# Design review: a minibinder for an Acinetobacter baumannii DUF551 domain-containing protein

Target, the DUF551 domain-containing protein: MDIELERKAFEEAIVETEAYEVMSEFCLGPLDRDENGKYEFNPTNLAFESWLERSKTNVWHSAKDQEPPLDTTVLICWEDAPEVEPEMDYMTCDEDLNHYWANFEKDAPSHWMPLPEPPKN

Starting binder: SSSSKKLSAEAKARLRVIEEILGEAIGPEKGRELVRRFIEELGYKNFDLDEEDEDGEELSDEEEAQLEALLQLAAALVKISPERHRALFSRR

A model of the two together, with the target as the first chain:
């Protein structure tokens, strides 16, 4: 994981939000960092840590580099059609141990990631 | 100890909302950890958001502003996916 690449993406994403407008009312430089690289406005530090944690847990895997666990429902997408909403599918195998996507056998996804954990009571 | 600060019921309720939002985004254990660290950095220690038995001190105006900022940031982050954001901008 490239932390500074993620930081750039984080900062680009939040500056256009209502949250950034709120922060700017209380802090002249909500994205200013001290000499240790920490944000001077503490809520920004926590937001960035949340962003990094999501980046770790919401990482799309290339299906060519790493296959999902078999018979496990995962999110799937197609990098050549990013406007298409992610779908759900699972990879399984036939009697000859050939792996295939159960619902998208002829239009295999390029990437997959684990499902997010559901809310619990 | 008499030096420990305690959070008001209203502040605890707002922090529970933040914790729930973050928990949906990064998992409940990590969400709880980040909220705990935020509260500790404000100077509150030995707090329990599920504790129902004590009145706490009201937050200062500056602390209220930081809490409101964190709430707004948490809500915004739920709407933004780092991976989908990067995928959209990397496709040409």
């Amino acid at each position: 994981m490239d932390i500074e690449l993620e930081r750039k993406a984080f900062e680009e994403a939040i500056v256009e939000t209502e949250a950034y407008e709120v922060m700017s009312e209380f802090c002249l430089g909500p994205l200013d960092r001290d000499e240790n690289g920490k944000y001077e406005f503490n809520p920004t530090n926590l937001a960035f840590e949340s962003w990094l944690e999501r980046s770790k847990t919401n990482v799309w895997h290339s299906a060519k580099d790493q296959e999902p666990p078999l018979d496990t429902t995962v999110l799937i997408c197609w990098e050549d059609a990013p406007e298409v909403e992610p779908e759900m599918d699972y990879m399984t195998c036939d009697e000859d141990l050939n792996h295939y996507w159960a619902n998208f056998e002829k239009d295999a996804p390029s990437h997959w990631m684990p499902l997010p954990e559901p809310p619990k009571n | 100890s008499s030096s420990s600060k305690k959070l008001s019921a209203e502040a605890k309720a707002r922090l529970r909302v933040i914790e729930e939002i973050l928990g949906e985004a990064i998992g409940p254990e990590k969400g709880r950890e980040l909220v705990r660290r935020f509260i500790e950095e404000l100077g509150y220690k030995n707090f329990d958001l599920d504790e129902e038995d004590e009145d706490g001190e009201e937050l200062s105006d500056e602390e209220e502003a930081q809490l409101e900022a964190l709430l707004q940031l948490a809500a915004a982050l739920v709407k933004i996916s780092p991976e989908r954001h990067r995928a959209l901008f990397s496709r040409r």

All structures and effects on binding described here come from computer modelling, not from experiment.

## Helices 2 and 3 beside target residues 43 to 50

Step 1, L34F+R37I+P82D, ranks far worse than the starting design. In the parent, binder L34 lies against target E49 and S50, R37 forms a salt bridge with E49, and P82 rests on target R54. The variant cannot be placed reliably. Isoleucine cannot keep that salt bridge, but the loss cannot be assigned to any one substitution.

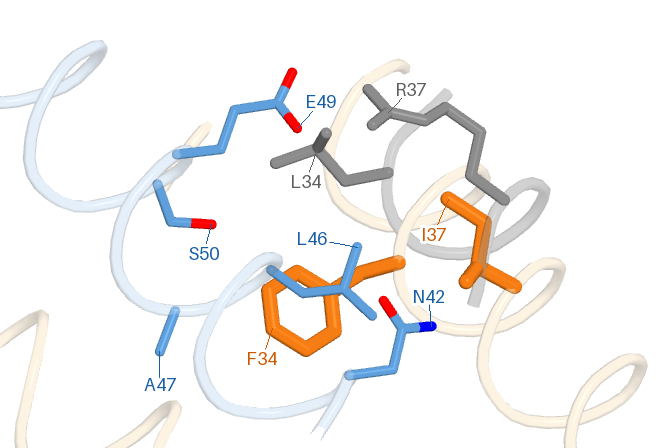
L34F and R37I near target L46, E49 and S50, with old side chains in gray, new ones in orange and target residues in blue. Only one of the repeated predictions is pictured each time, with dashes for its possible hydrogen bonds; only those that persist from model to model count as bonds in the text.

Step 2, Q66N, is disfavored by the calculation. Binder Q66 leans on target P43, and with asparagine the binding mode becomes uncertain. The amide is retained on a side chain one carbon shorter, so reach may matter here.

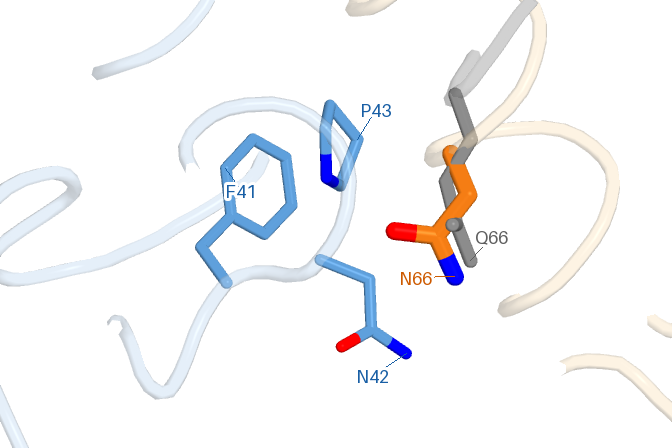
Q66N beside target F41, N42 and P43.

In step 3, P28G+Q66T+A87V is predicted to diminish binding greatly, and no dependable complex emerges. Of the replaced binder residues, only Q66 has a steady target contact. Threonine, like asparagine, may be too short to replace it against P43, though the other substitutions could also contribute by altering the binder's helices.

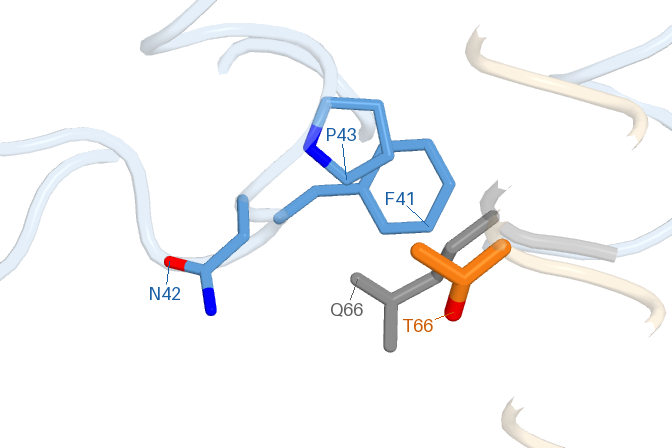
Q66T with target F41, N42 and P43.

## Around target S50 and R54

Step 4, L22I, ranks worse. Binder L22 only grazes target S50, so lost contact hardly explains why the variant's placement becomes uncertain. Isoleucine branches close to the backbone and may fit helix 1 less comfortably.

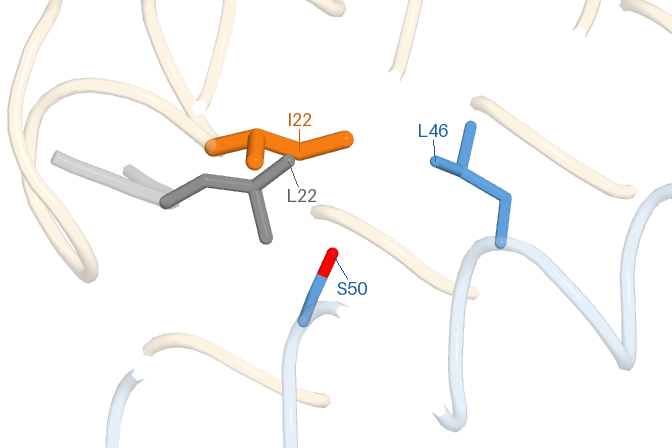
L22I near target L46 and S50.

The calculation favors step 5, L22Y, which becomes the parent. Tyrosine sits firmly against target S50, suggesting that its longer, flat side chain fills space that leucine and isoleucine cannot. The binder also shifts: its L34 moves from target E49 and S50 to L46, and its I26 leaves target R54.

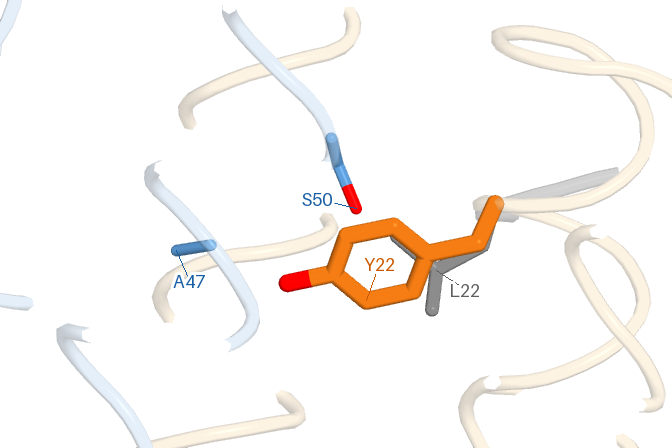
L22Y with target A47 and S50, the old binder overlaid on the new pose.

Step 6, S81M, leaves the ranking essentially unchanged and is not kept. Binder S81 has no consistent partner, whereas methionine reaches target W51 and R54. As the pose moves, binder A25 gains a backbone hydrogen bond to R54, but binder L77 loses both its own and its contact with W51. The gains and losses may simply cancel.

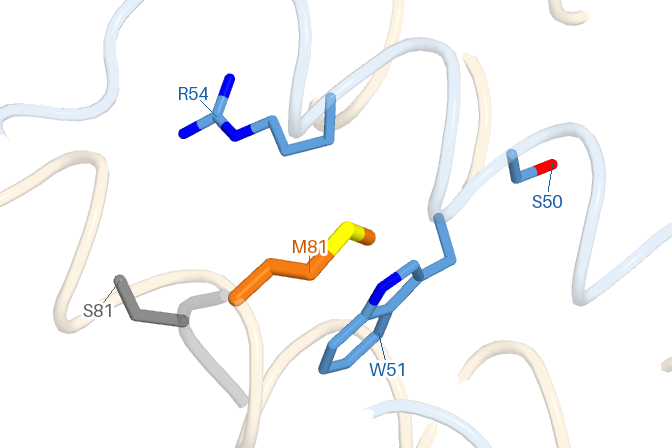
S81M beside target S50, W51 and R54, the old binder overlaid on the new pose.

Step 7, L34Y, is strongly disfavored. Binder L34 contacts target L46, while tyrosine instead lies along E49 and S50 and hydrogen-bonds to the E49 backbone. Binder A25 and P82 also pick up contacts, with target R54 and S55. Giving up a nonpolar leucine pairing may cost more than these additions return. The phenylalanine of step 1 is consistent with an aromatic ring fitting poorly here, although it was not tested alone.

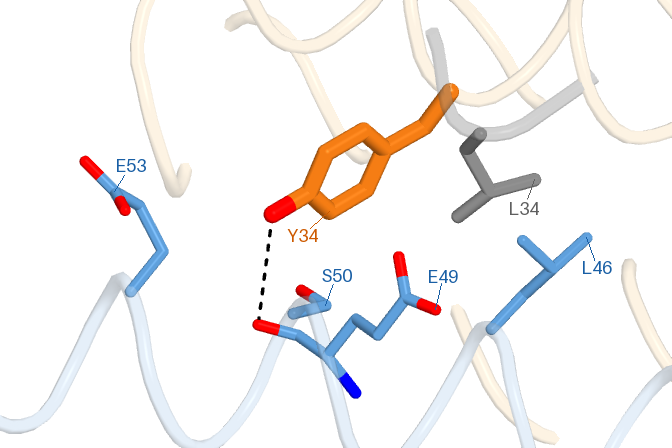
L34Y among target L46, E49, S50 and E53.

With L77A, step 8 ranks far below the parent. Binder L77 nestles against target A47 and W51 and makes a backbone hydrogen bond to R54. Alanine leaves the complex poorly defined. Since it retains the backbone groups, the likely cause is the loss of hydrophobic bulk.

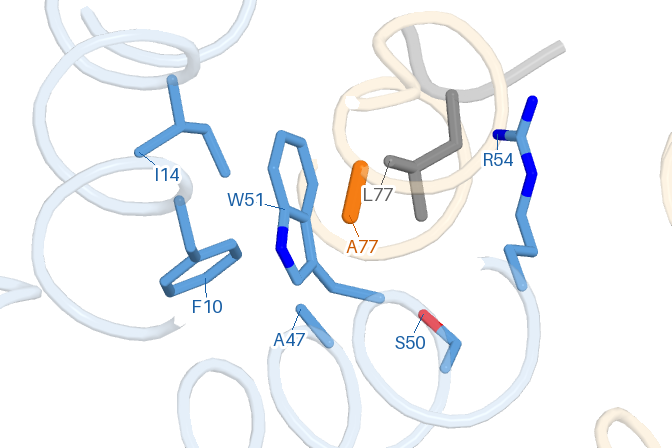
L77A with target F10, I14, A47, S50, W51 and R54.

## The nonpolar patch at target F26 and the interface rim

Step 9, R37S+A65W+S90I, is predicted to diminish binding sharply. Binder W65 extends alanine's contact with target F26 to F41, and I90 reaches target W60 and C77, where serine only brushed target P82. The binder shifts and its I26 regains target R54, but S37 cannot replace the salt bridge to target E49. Both variants lacking R37 fare badly, though neither isolates its role. The added nonpolar contacts do not rescue this combination.

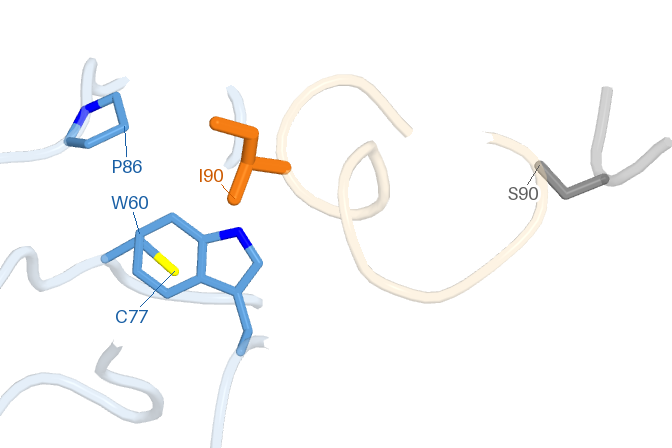
S90I near target W60, C77 and P86, the old binder overlaid on the new pose.

Step 10, A69G+Q72L+K79E, is predicted to boost binding greatly and becomes the parent. Binder A69 rests on target F41 and P43, while glycine only skims these residues, M23 and F26. L72 keeps glutamine's contacts with target A19 and V22 and adds M23 and F26, a nonpolar surface well suited to leucine. Where binder K79 had no steady partner, E79 lies against target T17 and E18 and hydrogen-bonds to the backbone of E18 and A19, whose amide groups can donate to a carboxylate.

In the shifted pose, binder L73 gains target T44 and I80 gains I14 and T17, while L77 loses W51. Glycine may let helix 3 settle closer, but the credit belongs to the substitutions as a group.

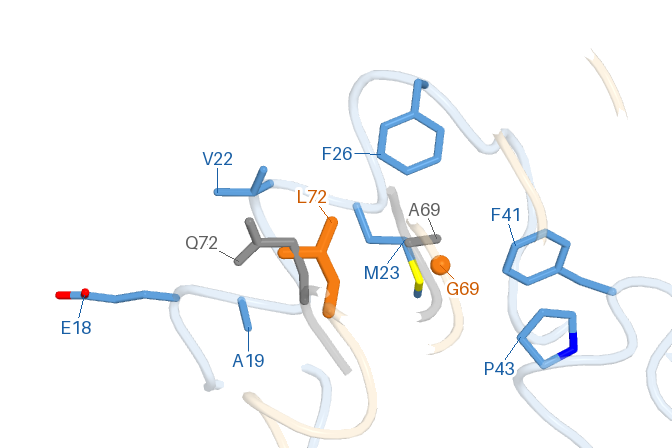
Q72L and A69G with target A19, V22, M23, F26, F41 and P43.

## Helix 1 against target R54

Step 11, A25V, ranks better and is carried forward. Alanine makes only glancing contact with target R54, and valine's extra methyl groups bear on it properly, plausibly along the arginine's nonpolar stem. Binder L77 also regains target W51, and binder H85 hydrogen-bonds to that tryptophan, while F89 loses target V59.

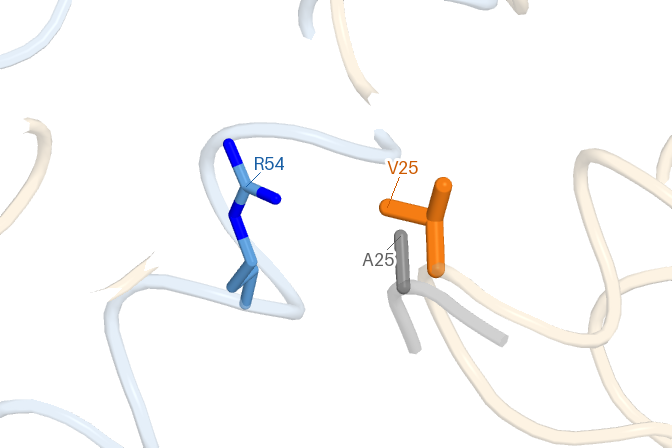
A25V next to target R54.

## Around target N42, P43 and L46

The calculation strongly disfavors step 12, G69D. Binder G69 sits close to target M23, F26, F41 and P43, and with aspartate no convincing pose is found. Both alanine and glycine are accommodated here, so the likely problem is forcing a larger, charged group into a tight nonpolar space.

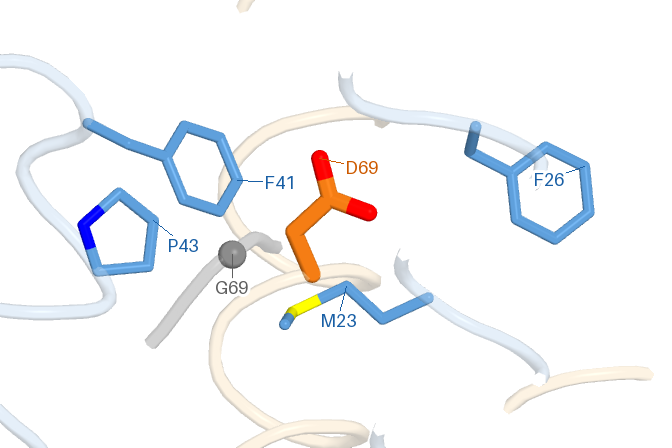
G69D among target M23, F26, F41 and P43.

Step 13, L70I, ranks far worse. Either side chain contacts target P43 and L46, but other parts of helix 3 loosen: binder A65 loses target F26, L72 loses A19 and L77 loses W51. New contacts from binder H85 to target S55 and from R92 to L5 do not compensate. Leucine's particular shape may be needed to seat the helix.

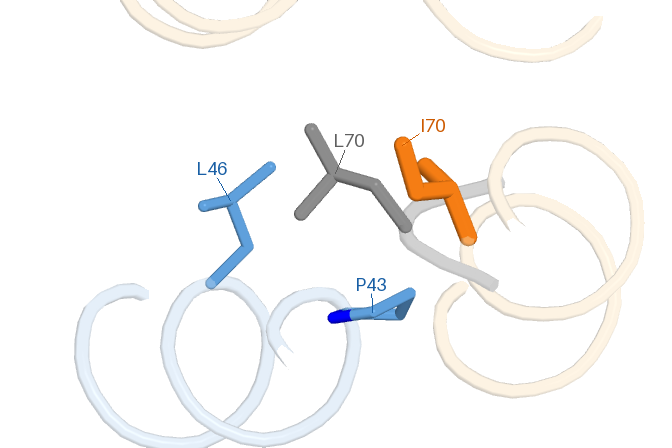
L70I against target P43 and L46.

Step 14, F38L+L72F+L73Q, is also predicted to diminish binding greatly, and the variant has no reliable placement. In the parent, binder F38 meets target L46, L72 covers the patch from A19 to F26, and L73 sits among target I14, M23, P43, T44 and A47. Polar glutamine in that largely hydrophobic pocket is a plausible cause, but the size changes at 38 and 72 may matter too.

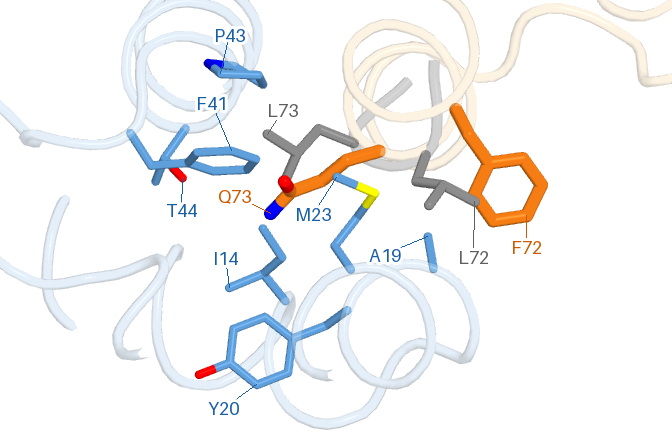
L73Q and L72F near target I14, A19, Y20, M23, F41, P43 and T44.

Step 15, E41D, makes no appreciable difference to the ranking, so the parent stays. Both acidic side chains hydrogen-bond to target N42, suggesting that this contact tolerates a change in length.

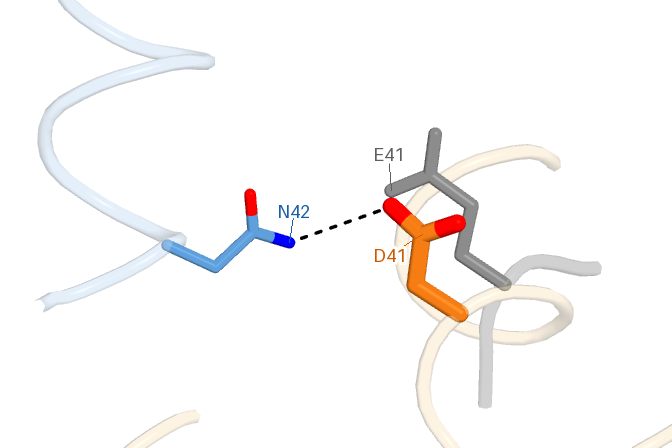
E41D beside target N42.

Step 16, I26V+L70E+R86E, is heavily disfavored by the calculation. Binder V26 loses isoleucine's contacts with target S50 and E53, and E86 loses arginine's contact with N58. E70 still touches target P43 and L46 but brings a charge to a nonpolar surface. As the binder moves, its Y22 leaves S50, its K30 loses the salt bridge to E53, and its E79 comes near the like charge of target E18. Binder I21 and R84 find target A19 and R54, but the damage is widespread and cannot be traced to one substitution.

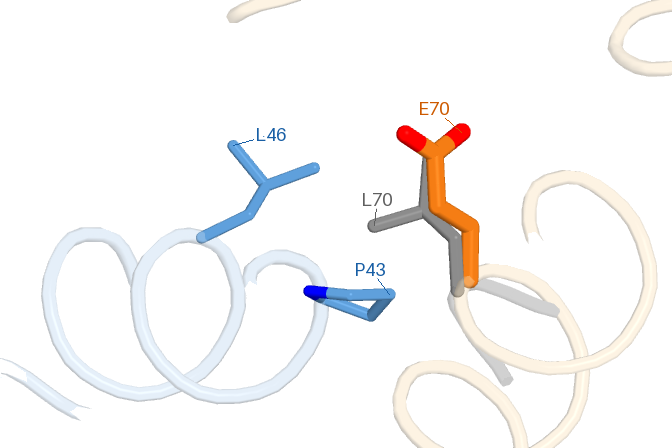
L70E against target P43 and L46.

## The resulting interface

The best design is the one from step 11, carrying L22Y+A25V+A69G+Q72L+K79E. It ranks far better than the start, and its interface is predicted with confidence.

Final binder: SSSSKKLSAEAKARLRVIEEIYGEVIGPEKGRELVRRFIEELGYKNFDLDEEDEDGEELSDEEEAQLEGLLLLAAALVEISPERHRALFSRR

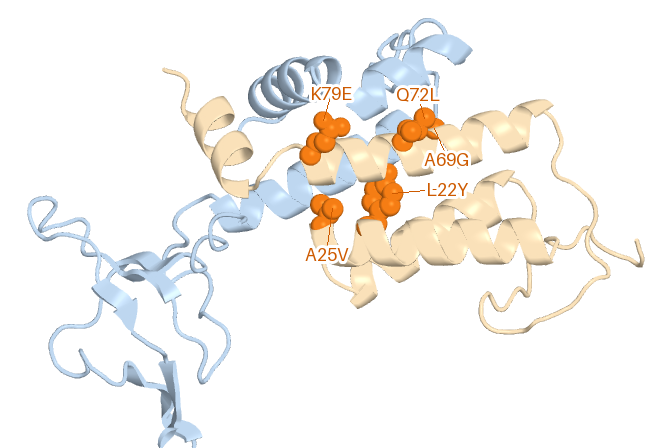
The whole final complex, with the target in pale blue, the binder in pale orange and side chains that differ from the start as orange spheres.

The predictions favor a binder whose helix 3 presents a closely fitted hydrophobic face: L70 against target P43 and L46, L72 across A19, V22, M23 and F26, L73 between I14 and A47, and L77 against A47 and W51. Binder I80 continues this face over target A13, I14 and W51. Position 69 is best kept very small, with G69, L72 and E79 supported as a set. Single substitutions support tyrosine at 22 against target S50, valine at 25 against R54, leucine at 34 against L46, and glutamine at 66 against P43.

Around this core, the favored design keeps salt bridges from binder K30, R37 and R84 to target E53, E49 and E16, along with hydrogen bonds from E79 to the E18 backbone and from H85 to W51 and R54. These were not tested individually. Either acidic residue serves at binder position 41.

The calculation argues against a charge at binder position 69, a cut to alanine at 77, a shorter side chain at 66, tyrosine at 34, and even the seemingly mild exchange of leucine for isoleucine at 22 or 70. Extra contacts are a poor guide when they come at the expense of the core's fit.